Design review of a nanobody against a DUF721 domain-containing protein

An arginine on a helix marked the middle of the site on the target, a DUF721 domain-containing protein from Bacteroidales. A glutamate and an aspartate followed it along the helix, and a largely nonpolar patch lay nearby. Every structure and outcome here was computed, with no affinity measurement behind it.

Target sequence: MDRFFSDGGAGDRTGNAGVTGPRQGSVRMARKEAVPMDVLVSQYIKEMKLVNGLNRQRIFEAWDVASGAGGYTVNKYLKNGVLYCSISSSVVRNQLSFQKTRILELMNDFLLKDALFVRDEGKTVFVKDVVLR

Starting nanobody sequence: EVQLVESGGGVVQPGGSLRLSCAASGFTISDYFLYWYRQAAGIERELIASISRRGATEYVDSVKGRFTISRDNSENTMYLQMNSLRAEDTGLYYCAAAPPGSVLLPPDYWGQGTLVTVSS

Modelled complex:
């Protein structure tokens, strides 16, 4: 079972069990202040949670700006790149449904230019679809 | 002076085809979201097709599969190809243009309309 660290946003946490534990590659040859691997993983997970939370808030802001319907939107959640919006007015929901392509373009343009939105290089589509309920 | 001018309307038999054009002057369409609306006698004007700045399209169910909206930014013109026309497609057809960020507001610019009559 070969598990070798490929860092950069996706990890394989299966360790090497052939020694004494599942962990390997935990120590660098760097002098002074070597940090244990479990602390590095914990710090990385904490950073990812903060970035994901910030990005979700930027996506919610992009919805309000692009749609102009923030005042009619009573709930939003993001799942797998799809934004789900609950709209309080059936008339407004119907108007928005004919404008989904326009809203998506405006949202992704907003996010592409947003200094607070953390994104992978080269990626230009961050919200794949909007579902109106 | 800013204008949208529709053309290509006329009388056609059921099952026939027409191509409508919407030529813009006084502004460039490249940054605009473009729309076709239809108004039958005694009925409110209805949105039937839209095309985004990047060419993504949407249609109401009654025209989906029969009508195709397109844009040619180099000619500053939008088109509506209408196939398999039906009597209920009879009406006045308007083009309209909206800038970014006005999704819930009506379009800024409107044409005067071109009449399509599908007569049996």
């Amino acid at each position: 079972m070969d598990r070798f660290f490929s860092d950069g946003g996706a990890g394989d946490r299966t360790g090497n069990a052939g020694v004494t534990g599942p962990r390997q590659g935990s120590v660098r040859m760097a002098r002074k202040e070597a940090v244990p691997m479990d602390v590095l993983v914990s710090q990385y997970i904490k950073e990812m949670k903060l970035v994901n939370g910030l990005n979700r808030q930027r996506i919610f802001e992009a919805w309000d700006v692009a749609s102009g319907a923030g005042g009619y939107t009573v709930n939003k959640y993001l799942k797998n790149g799809v934004l789900y919006c609950s709209i309080s007015s059936s008339v407004v929901r119907n108007q928005l449904s004919f404008q989904k392509t326009r809203i998506l373009e405006l949202m992704n343009d907003f996010l592409l230019k947003d200094a607070l939105f953390v994104r992978d290089e080269g990626k230009t589509v961050f919200v794949k679809d909007v579902v109106l309920r | 002076e800013v204008q949208l001018v529709e053309s290509g309307g006329g009388v056609v038999q059921p099952g026939g085809s027409l191509r409508l054009s919407c030529a813009a002057s006084g502004f460039t369409i490249s940054d605009y979201f473009l729309y076709w609306y239809r108004q039958a006698a005694g009925i409110e004007r209805e949105l039937i097709a839209s095309i985004s700045r990047r060419g993504a399209t949407e249609y109401v169910d009654s025209v989906k599969g029969r009508f195709t909206i397109s844009r040619d930014n180099s000619e500053n013109t939008m088109y509506l190809q209408m196939n398999s026309l039906r009597a209920e497609d009879t009406g006045l057809y308007y083009c309209a243009a909206a800038p970014p960020g006005s999704v819930l507001l009506p379009p800024d610019y409107w044409g005067q309309g071109t009449l399509v009559t599908v007569s049996s």

Numbering ran sequentially along each chain, without an antibody scheme. In the starting model, the central arginine, target Arg102, met binder Phe33 and Tyr35 from CDR1 and the backbone of CDR3. The binder's CDR2 faced target Thr101, Glu105 and Asp109, while CDR3 reached across to target Ala69, Val92 and Leu96. Each step below was made on the best design so far, called the template, and compared with it.

The first step was Glu58Gln in CDR2, where the binder's glutamate had rested against target Thr101. For this variant, predicted binding improved, and it became the template. Gln58 hydrogen-bonded to the backbone of target Ser97 and Lys100 and lay against Phe98, while binder Leu104 gained contact with target Tyr72. An amide can donate hydrogen bonds to backbone carbonyls where a carboxylate cannot, which probably explained the gain.

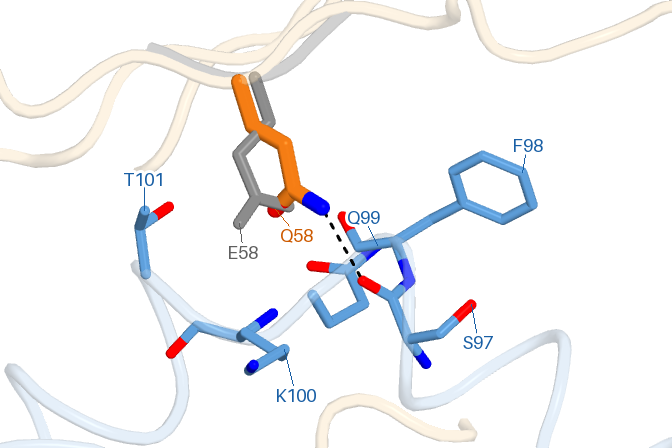
Glu58Gln, with the old side chain in gray, the new one in orange, and target Ser97, Phe98, Lys100 and Thr101 in blue. The close-ups each come from a single predicted structure, whose polar contacts are dashed; the text follows the consensus of the predictions, so the two can differ.

Arg53Tyr replaced a CDR2 arginine that formed salt bridges with target Glu105 and Asp109. Under this swap, computed affinity fell steeply, and the template stood. The variant could not be placed on the target with confidence. Tyrosine has no positive charge, so lost attraction to the acidic pair was the likely cause.

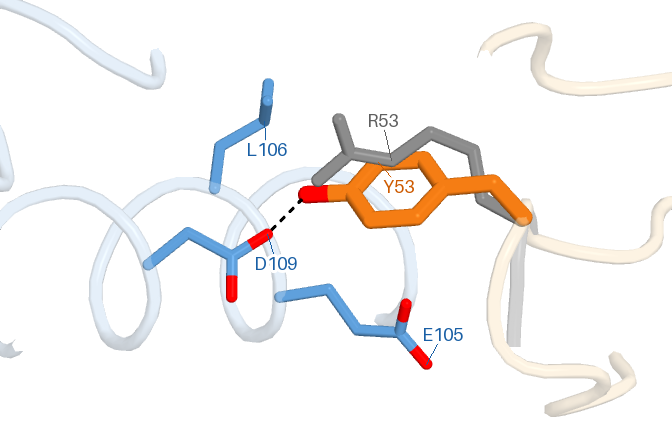
Arg53Tyr beside target Glu105, Leu106 and Asp109.

The next step combined Ser52Lys in CDR2 with Ser102Asn in CDR3. Binder Ser52 had hydrogen-bonded to target Glu105, and binder Ser102 had only grazed target Ala66, Ser67, Gly68 and Arg102. With both swaps made, recognition was predicted to deteriorate sharply, and neither was kept. No reliable binding arrangement emerged. Lysine may have been too long for the serine's space, but the two effects could not be separated.

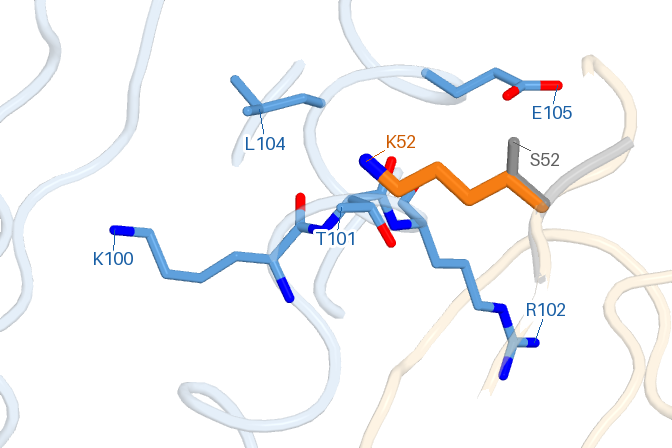
Ser52Lys, laid onto the earlier design's pose, near target Thr101, Arg102 and Glu105.

Ser52Asp changed only the binder serine that hydrogen-bonded to target Glu105. For this variant, modelled binding was far weaker, and the serine stayed. The complex was too uncertain for contacts to be read. Aspartate would have replaced a hydrogen-bond donor with a negative charge beside the target's glutamate, making repulsion a plausible reason.

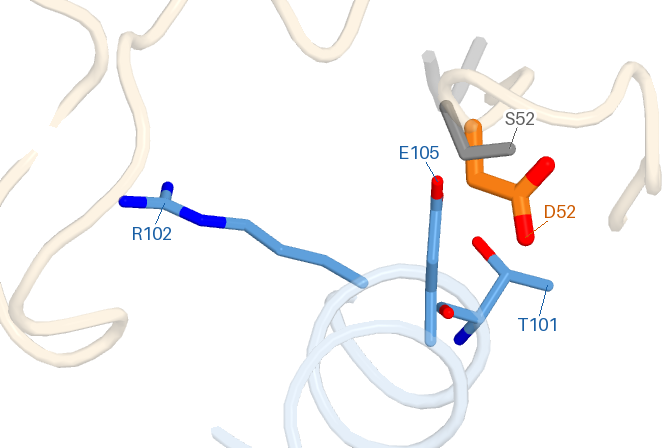
Ser52Asp with target Thr101, Arg102 and Glu105.

Arg53Lys put a different basic residue in place of the binder arginine that bridged target Glu105 and Asp109. Under this swap, predicted affinity moved downward, and the arginine was retained. Lys53 still paired with Asp109 but no longer with Glu105. Its compact amine apparently could not span the acidic pair as the broad guanidinium group had.

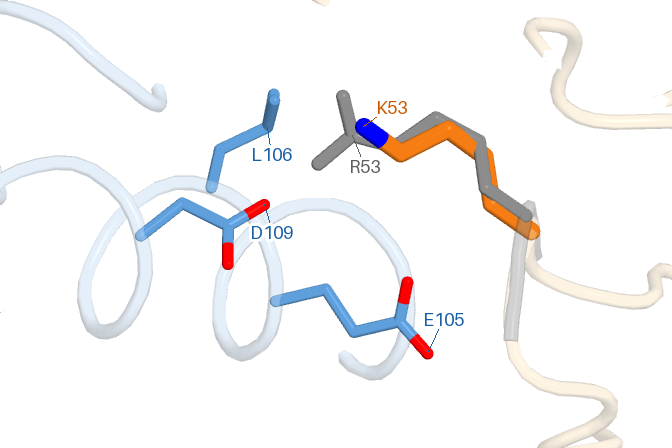
Arg53Lys near target Glu105, Leu106 and Asp109.

Leu104Thr altered a CDR3 leucine that nestled among target Ala69, Tyr72, Val92, Gln95 and Leu96, its backbone hydrogen-bonded to Gln95. With threonine there, recognition was expected to deteriorate greatly, and the swap was dropped. The model gave no dependable placement. A shorter, more polar side chain probably left this mostly hydrophobic patch unfilled.

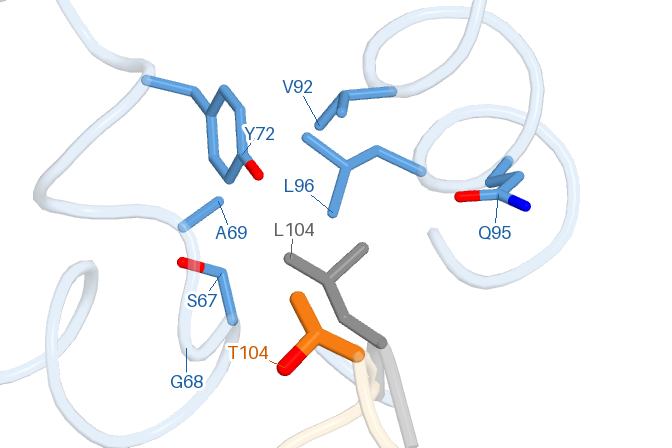
Leu104Thr among target Ala69, Tyr72, Val92, Gln95 and Leu96.

Arg54Lys and Gly101Arg came together. In the template, Arg54 of CDR2 lay against target Glu105 and formed a salt bridge with Asp109, while Gly101 of CDR3 brushed target Ala66, Arg102 and Leu106. For the double variant, predicted binding deteriorated, and the template was unchanged. Lys54 kept the arginine's contacts and added a backbone hydrogen bond to Glu105, and the backbone of binder Arg101 bonded to target Arg102. These contacts did not explain the loss, though a new positive charge near the target's arginine may have been unfavorable.

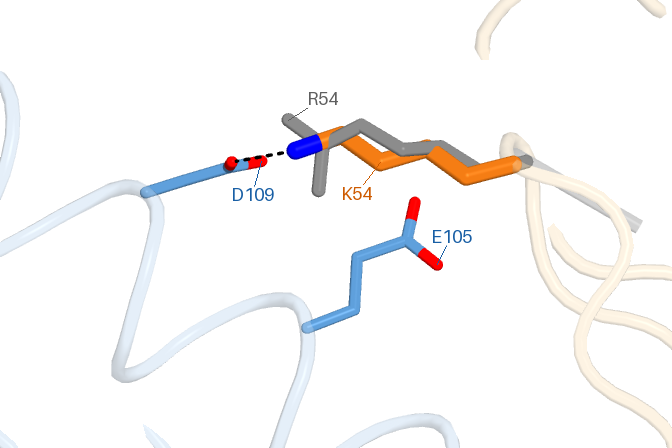
Arg54Lys beside target Glu105 and Asp109.

Ala98Glu and Val103His both fell in CDR3. Binder Ala98 had scarcely reached target Arg102, whereas Val103 sat against target Ser67, Gln99, Arg102 and Ile103. Under these swaps, computed affinity dropped a long way, and both were discarded. No trustworthy complex was obtained. Histidine may have crowded the valine's niche, or glutamate may have disturbed the loop, but neither was tried alone.

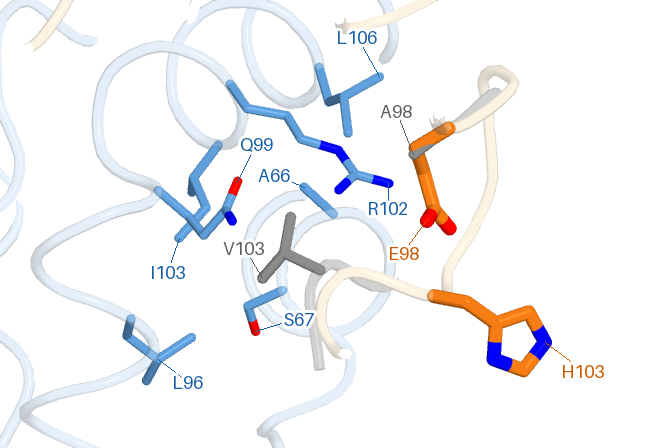
Val103His and Ala98Glu, laid onto the earlier design's pose, with target Ser67, Gln99, Arg102 and Ile103.

Arg54Tyr replaced the binder arginine that leaned on target Glu105 and paired with Asp109. With this swap made, recognition was predicted to continue about unaltered, and the template stayed. Tyr54 lay against both acidic residues and hydrogen-bonded to Asp109, while binder Arg53 gained packing and a backbone hydrogen bond with Glu105. These contacts may have compensated for the missing charge.

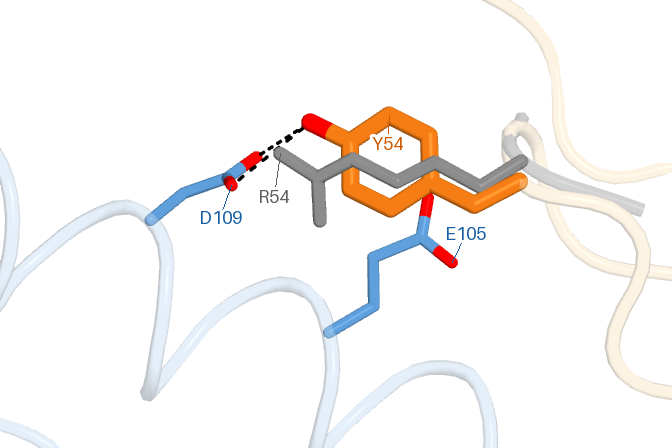
Arg54Tyr with target Glu105 and Asp109.

Gly101Ser added a small side chain where the binder had lightly touched target Ala66, Arg102 and Leu106. For this variant, modelled binding persisted much as before, and the swap was not carried forward. The Ser101 backbone hydrogen-bonded to target Arg102. Binder Val103 also gained a backbone-to-backbone bond with target Ala66, and binder Arg53 settled against target Glu105. Serine seemed to fit, but the added contacts brought no evident benefit.

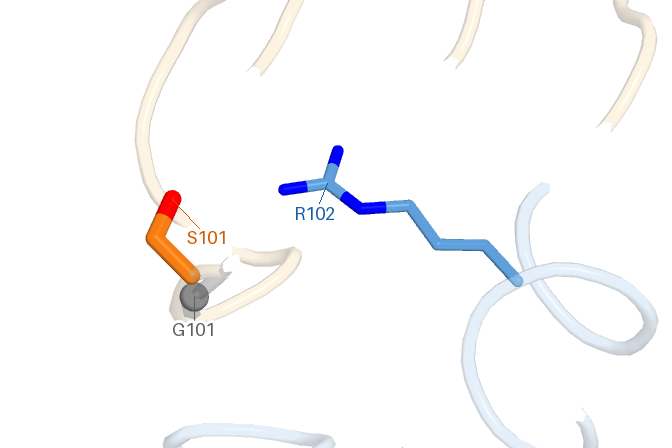
Gly101Ser next to target Arg102.

Arg53Trp set a large aromatic ring at the binder position that formed salt bridges with target Glu105 and Asp109. Under this swap, predicted affinity moved far downward, and the template was kept. The binder's position on the target was left uncertain. As with tyrosine, aromatic bulk appeared to be no substitute for charge here.

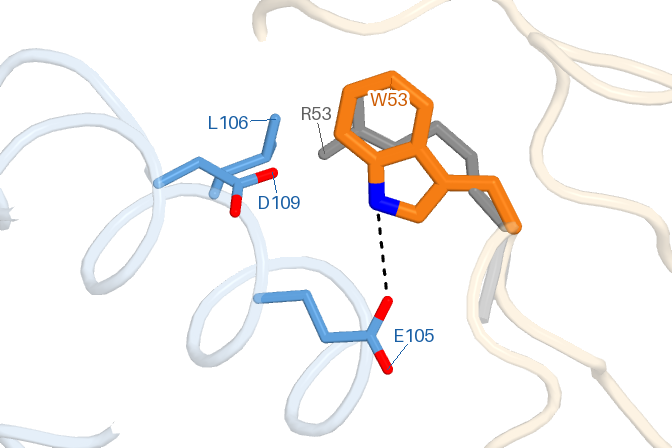
Arg53Trp beside target Glu105, Leu106 and Asp109.

Arg53Gln exchanged the same arginine, partner to target Glu105 and Asp109, for a neutral amide. With glutamine there, recognition was expected to deteriorate severely, and the swap was set aside. Again no credible placement emerged. Since a flexible polar residue fared as poorly as the rings, while lysine cost less, positive charge was probably the main requirement.

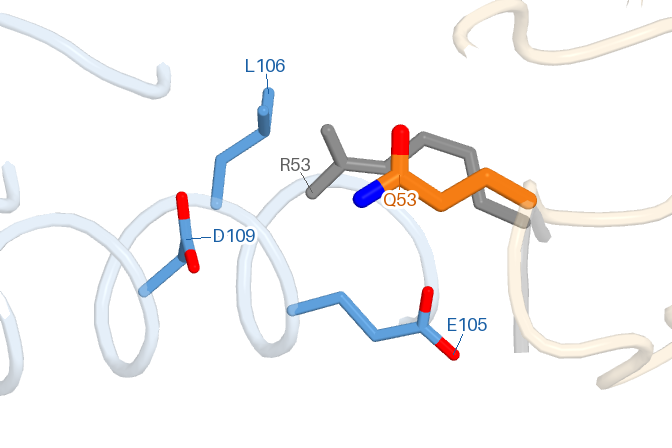
Arg53Gln near target Glu105, Leu106 and Asp109.

Ser102Pro changed the CDR3 serine that skimmed target Ala66, Ser67, Gly68 and Arg102. For this variant, computed binding stayed about level, and the template remained. The proline's backbone hydrogen-bonded to target Arg102, and new backbone-to-backbone bonds joined binder Val103 to target Ala66 and Ser67, and binder Leu104 to Ser67. Binder Pro99, however, lost its backbone bond to target Arg102, so gains and losses may have cancelled.

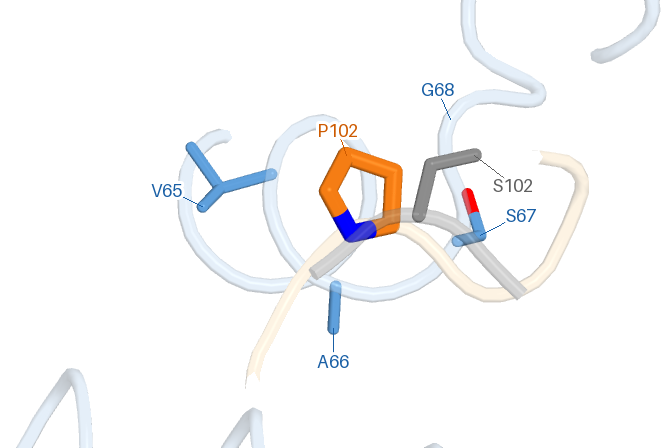
Ser102Pro alongside target Val65, Ala66, Ser67 and Gly68.

Arg54Lys was then made alone, at the binder arginine that touched target Glu105 and paired with Asp109. Under this swap, predicted affinity hardly moved, and the arginine stayed. Lys54 preserved those contacts and added a backbone hydrogen bond to Glu105. Its tolerance here suggested that the earlier paired loss had come from Gly101Arg, alone or in combination.

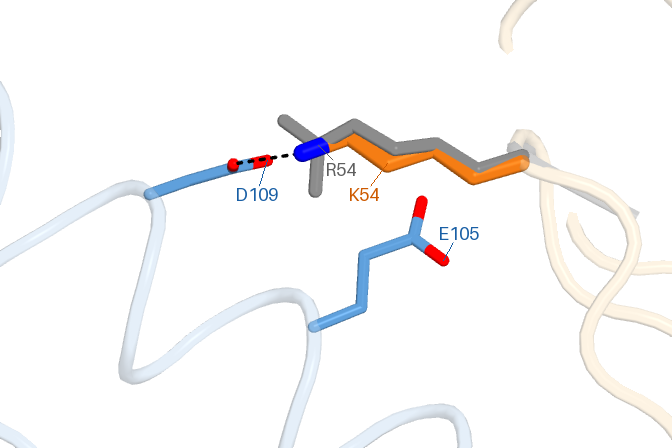
Arg54Lys with target Glu105 and Asp109.

Pro100Tyr replaced a CDR3 proline in marginal contact with target Leu106. With this swap made, recognition was predicted to deteriorate, and the proline was kept. Tyr100 only grazed target Arg102, while binder Arg53 gained a backbone hydrogen bond to target Glu105. The contacts offered no clear explanation, although proline may have helped hold the loop's shape.

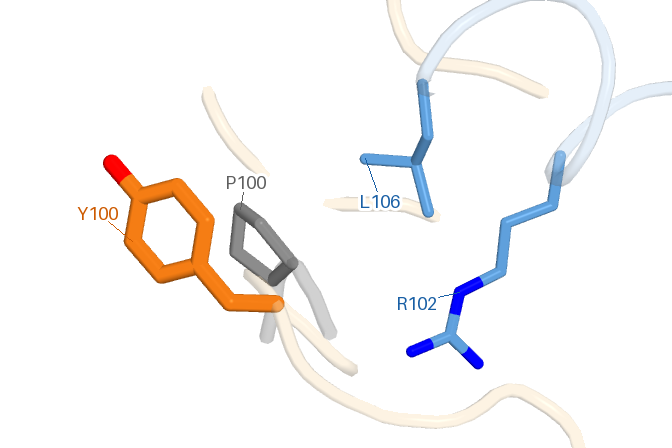
Pro100Tyr near target Arg102 and Leu106.

Ser52Thr added a methyl group to the binder residue that hydrogen-bonded to target Glu105. For this variant, modelled binding improved, and it became the template, with Gln58 retained. Thr52 kept the hydrogen bond and also packed against target Thr101 and Glu105. Binder Arg53 and Val103 gained backbone bonds to target Glu105 and Ser67 respectively, while binder Phe33 lost contact with Glu105. Threonine probably filled the space better while preserving the hydroxyl that aspartate and lysine lacked.

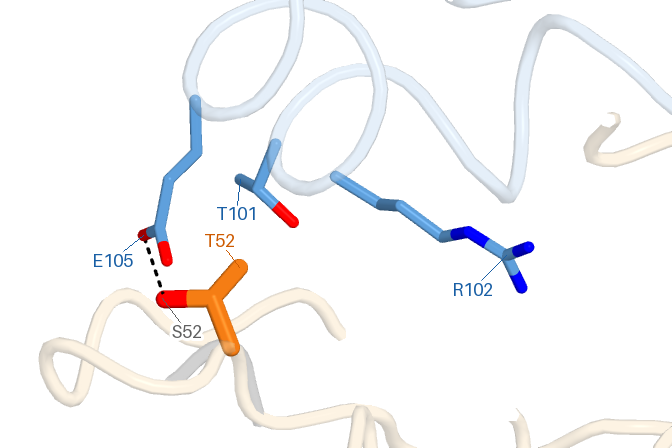
Ser52Thr beside target Thr101, Arg102 and Glu105.

Pro99Gly and Ser102Asp were paired in CDR3. Both old residues hydrogen-bonded through their backbones to target Arg102, and in this template the serine also bonded to the backbone of target Ser67. Under these swaps, predicted affinity moved upward, and both entered the template. The bonds to Arg102 persisted, and binder Asp102 lay against target Ser67 and Gly68. Binder Val103 shifted its backbone bond from target Ser67 to Ala66, binder Leu104 reached target Gly68, and binder Arg54 regained a salt bridge with target Glu105. Glycine may have let the loop settle, or aspartate may have suited the nearby target arginine, but neither swap could be credited alone.

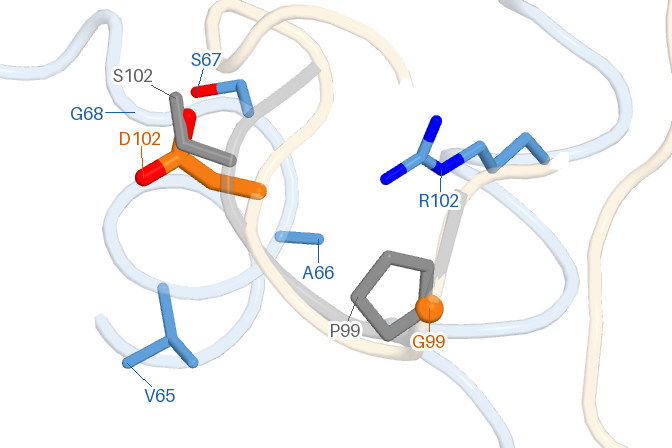
Ser102Asp and Pro99Gly with target Ala66, Ser67, Gly68 and Arg102.

Ser50Thr and Arg54Lys were combined in CDR2. Binder Ser50 had made glancing contact with target Phe98 and Thr101. Binder Arg54 had formed salt bridges with target Glu105 and Asp109, and also met Glu105 through packing and a backbone hydrogen bond. With both swaps made, recognition was expected to continue essentially unaltered, and neither was adopted. Thr50 remained peripheral, Lys54 lost only the Glu105 salt bridge, and binder Val103 gained a backbone bond to target Gln99. These conservative changes seemed to leave the interface largely intact.

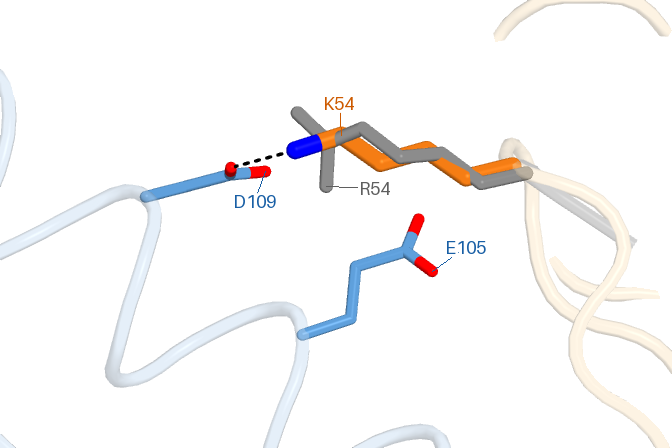
Arg54Lys near target Glu105 and Asp109.

The best design overall carried Ser52Thr, Glu58Gln, Pro99Gly and Ser102Asp. It was predicted to bind far better than the starting nanobody, although confidence in its modelled interface was only moderate.

Final nanobody sequence: EVQLVESGGGVVQPGGSLRLSCAASGFTISDYFLYWYRQAAGIERELIASITRRGATQYVDSVKGRFTISRDNSENTMYLQMNSLRAEDTGLYYCAAAGPGDVLLPPDYWGQGTLVTVSS

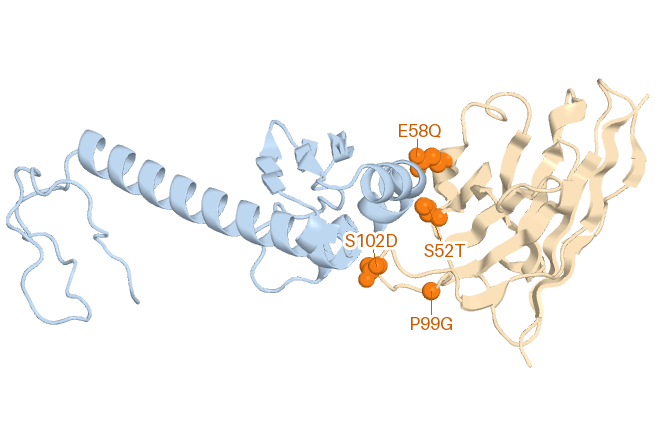
The whole final complex, with the target in pale blue, the binder in pale orange and the side chains that differ from the start as orange spheres.

Taken together, the predictions favored a binder that met target Glu105 and Asp109 with arginine at position 53. Beside it, they favored a small hydroxyl side chain at 52, threonine over serine, and glutamine at 58 to hydrogen-bond with the target's helical backbone. Binder position 54 was more permissive, accepting lysine or tyrosine. Binder Phe33 and Tyr35 engaged target Arg102 in both the starting and final models, but were never varied. In CDR3, the favored arrangement offered backbone hydrogen bonds to that arginine, carried Gly99 and Asp102 as a pair, and set nonpolar Val103 and Leu104 against the neighboring patch, with the evidence clearer for the leucine.

The predictions argued against neutral residues or even lysine at binder position 53, an acid at 52, a short polar residue at 104 and tyrosine in place of Pro100. Gly101Arg was suspect by inference, while Ser52Lys with Ser102Asn, and Ala98Glu with Val103His, were disfavored as pairs whose members were never tried separately.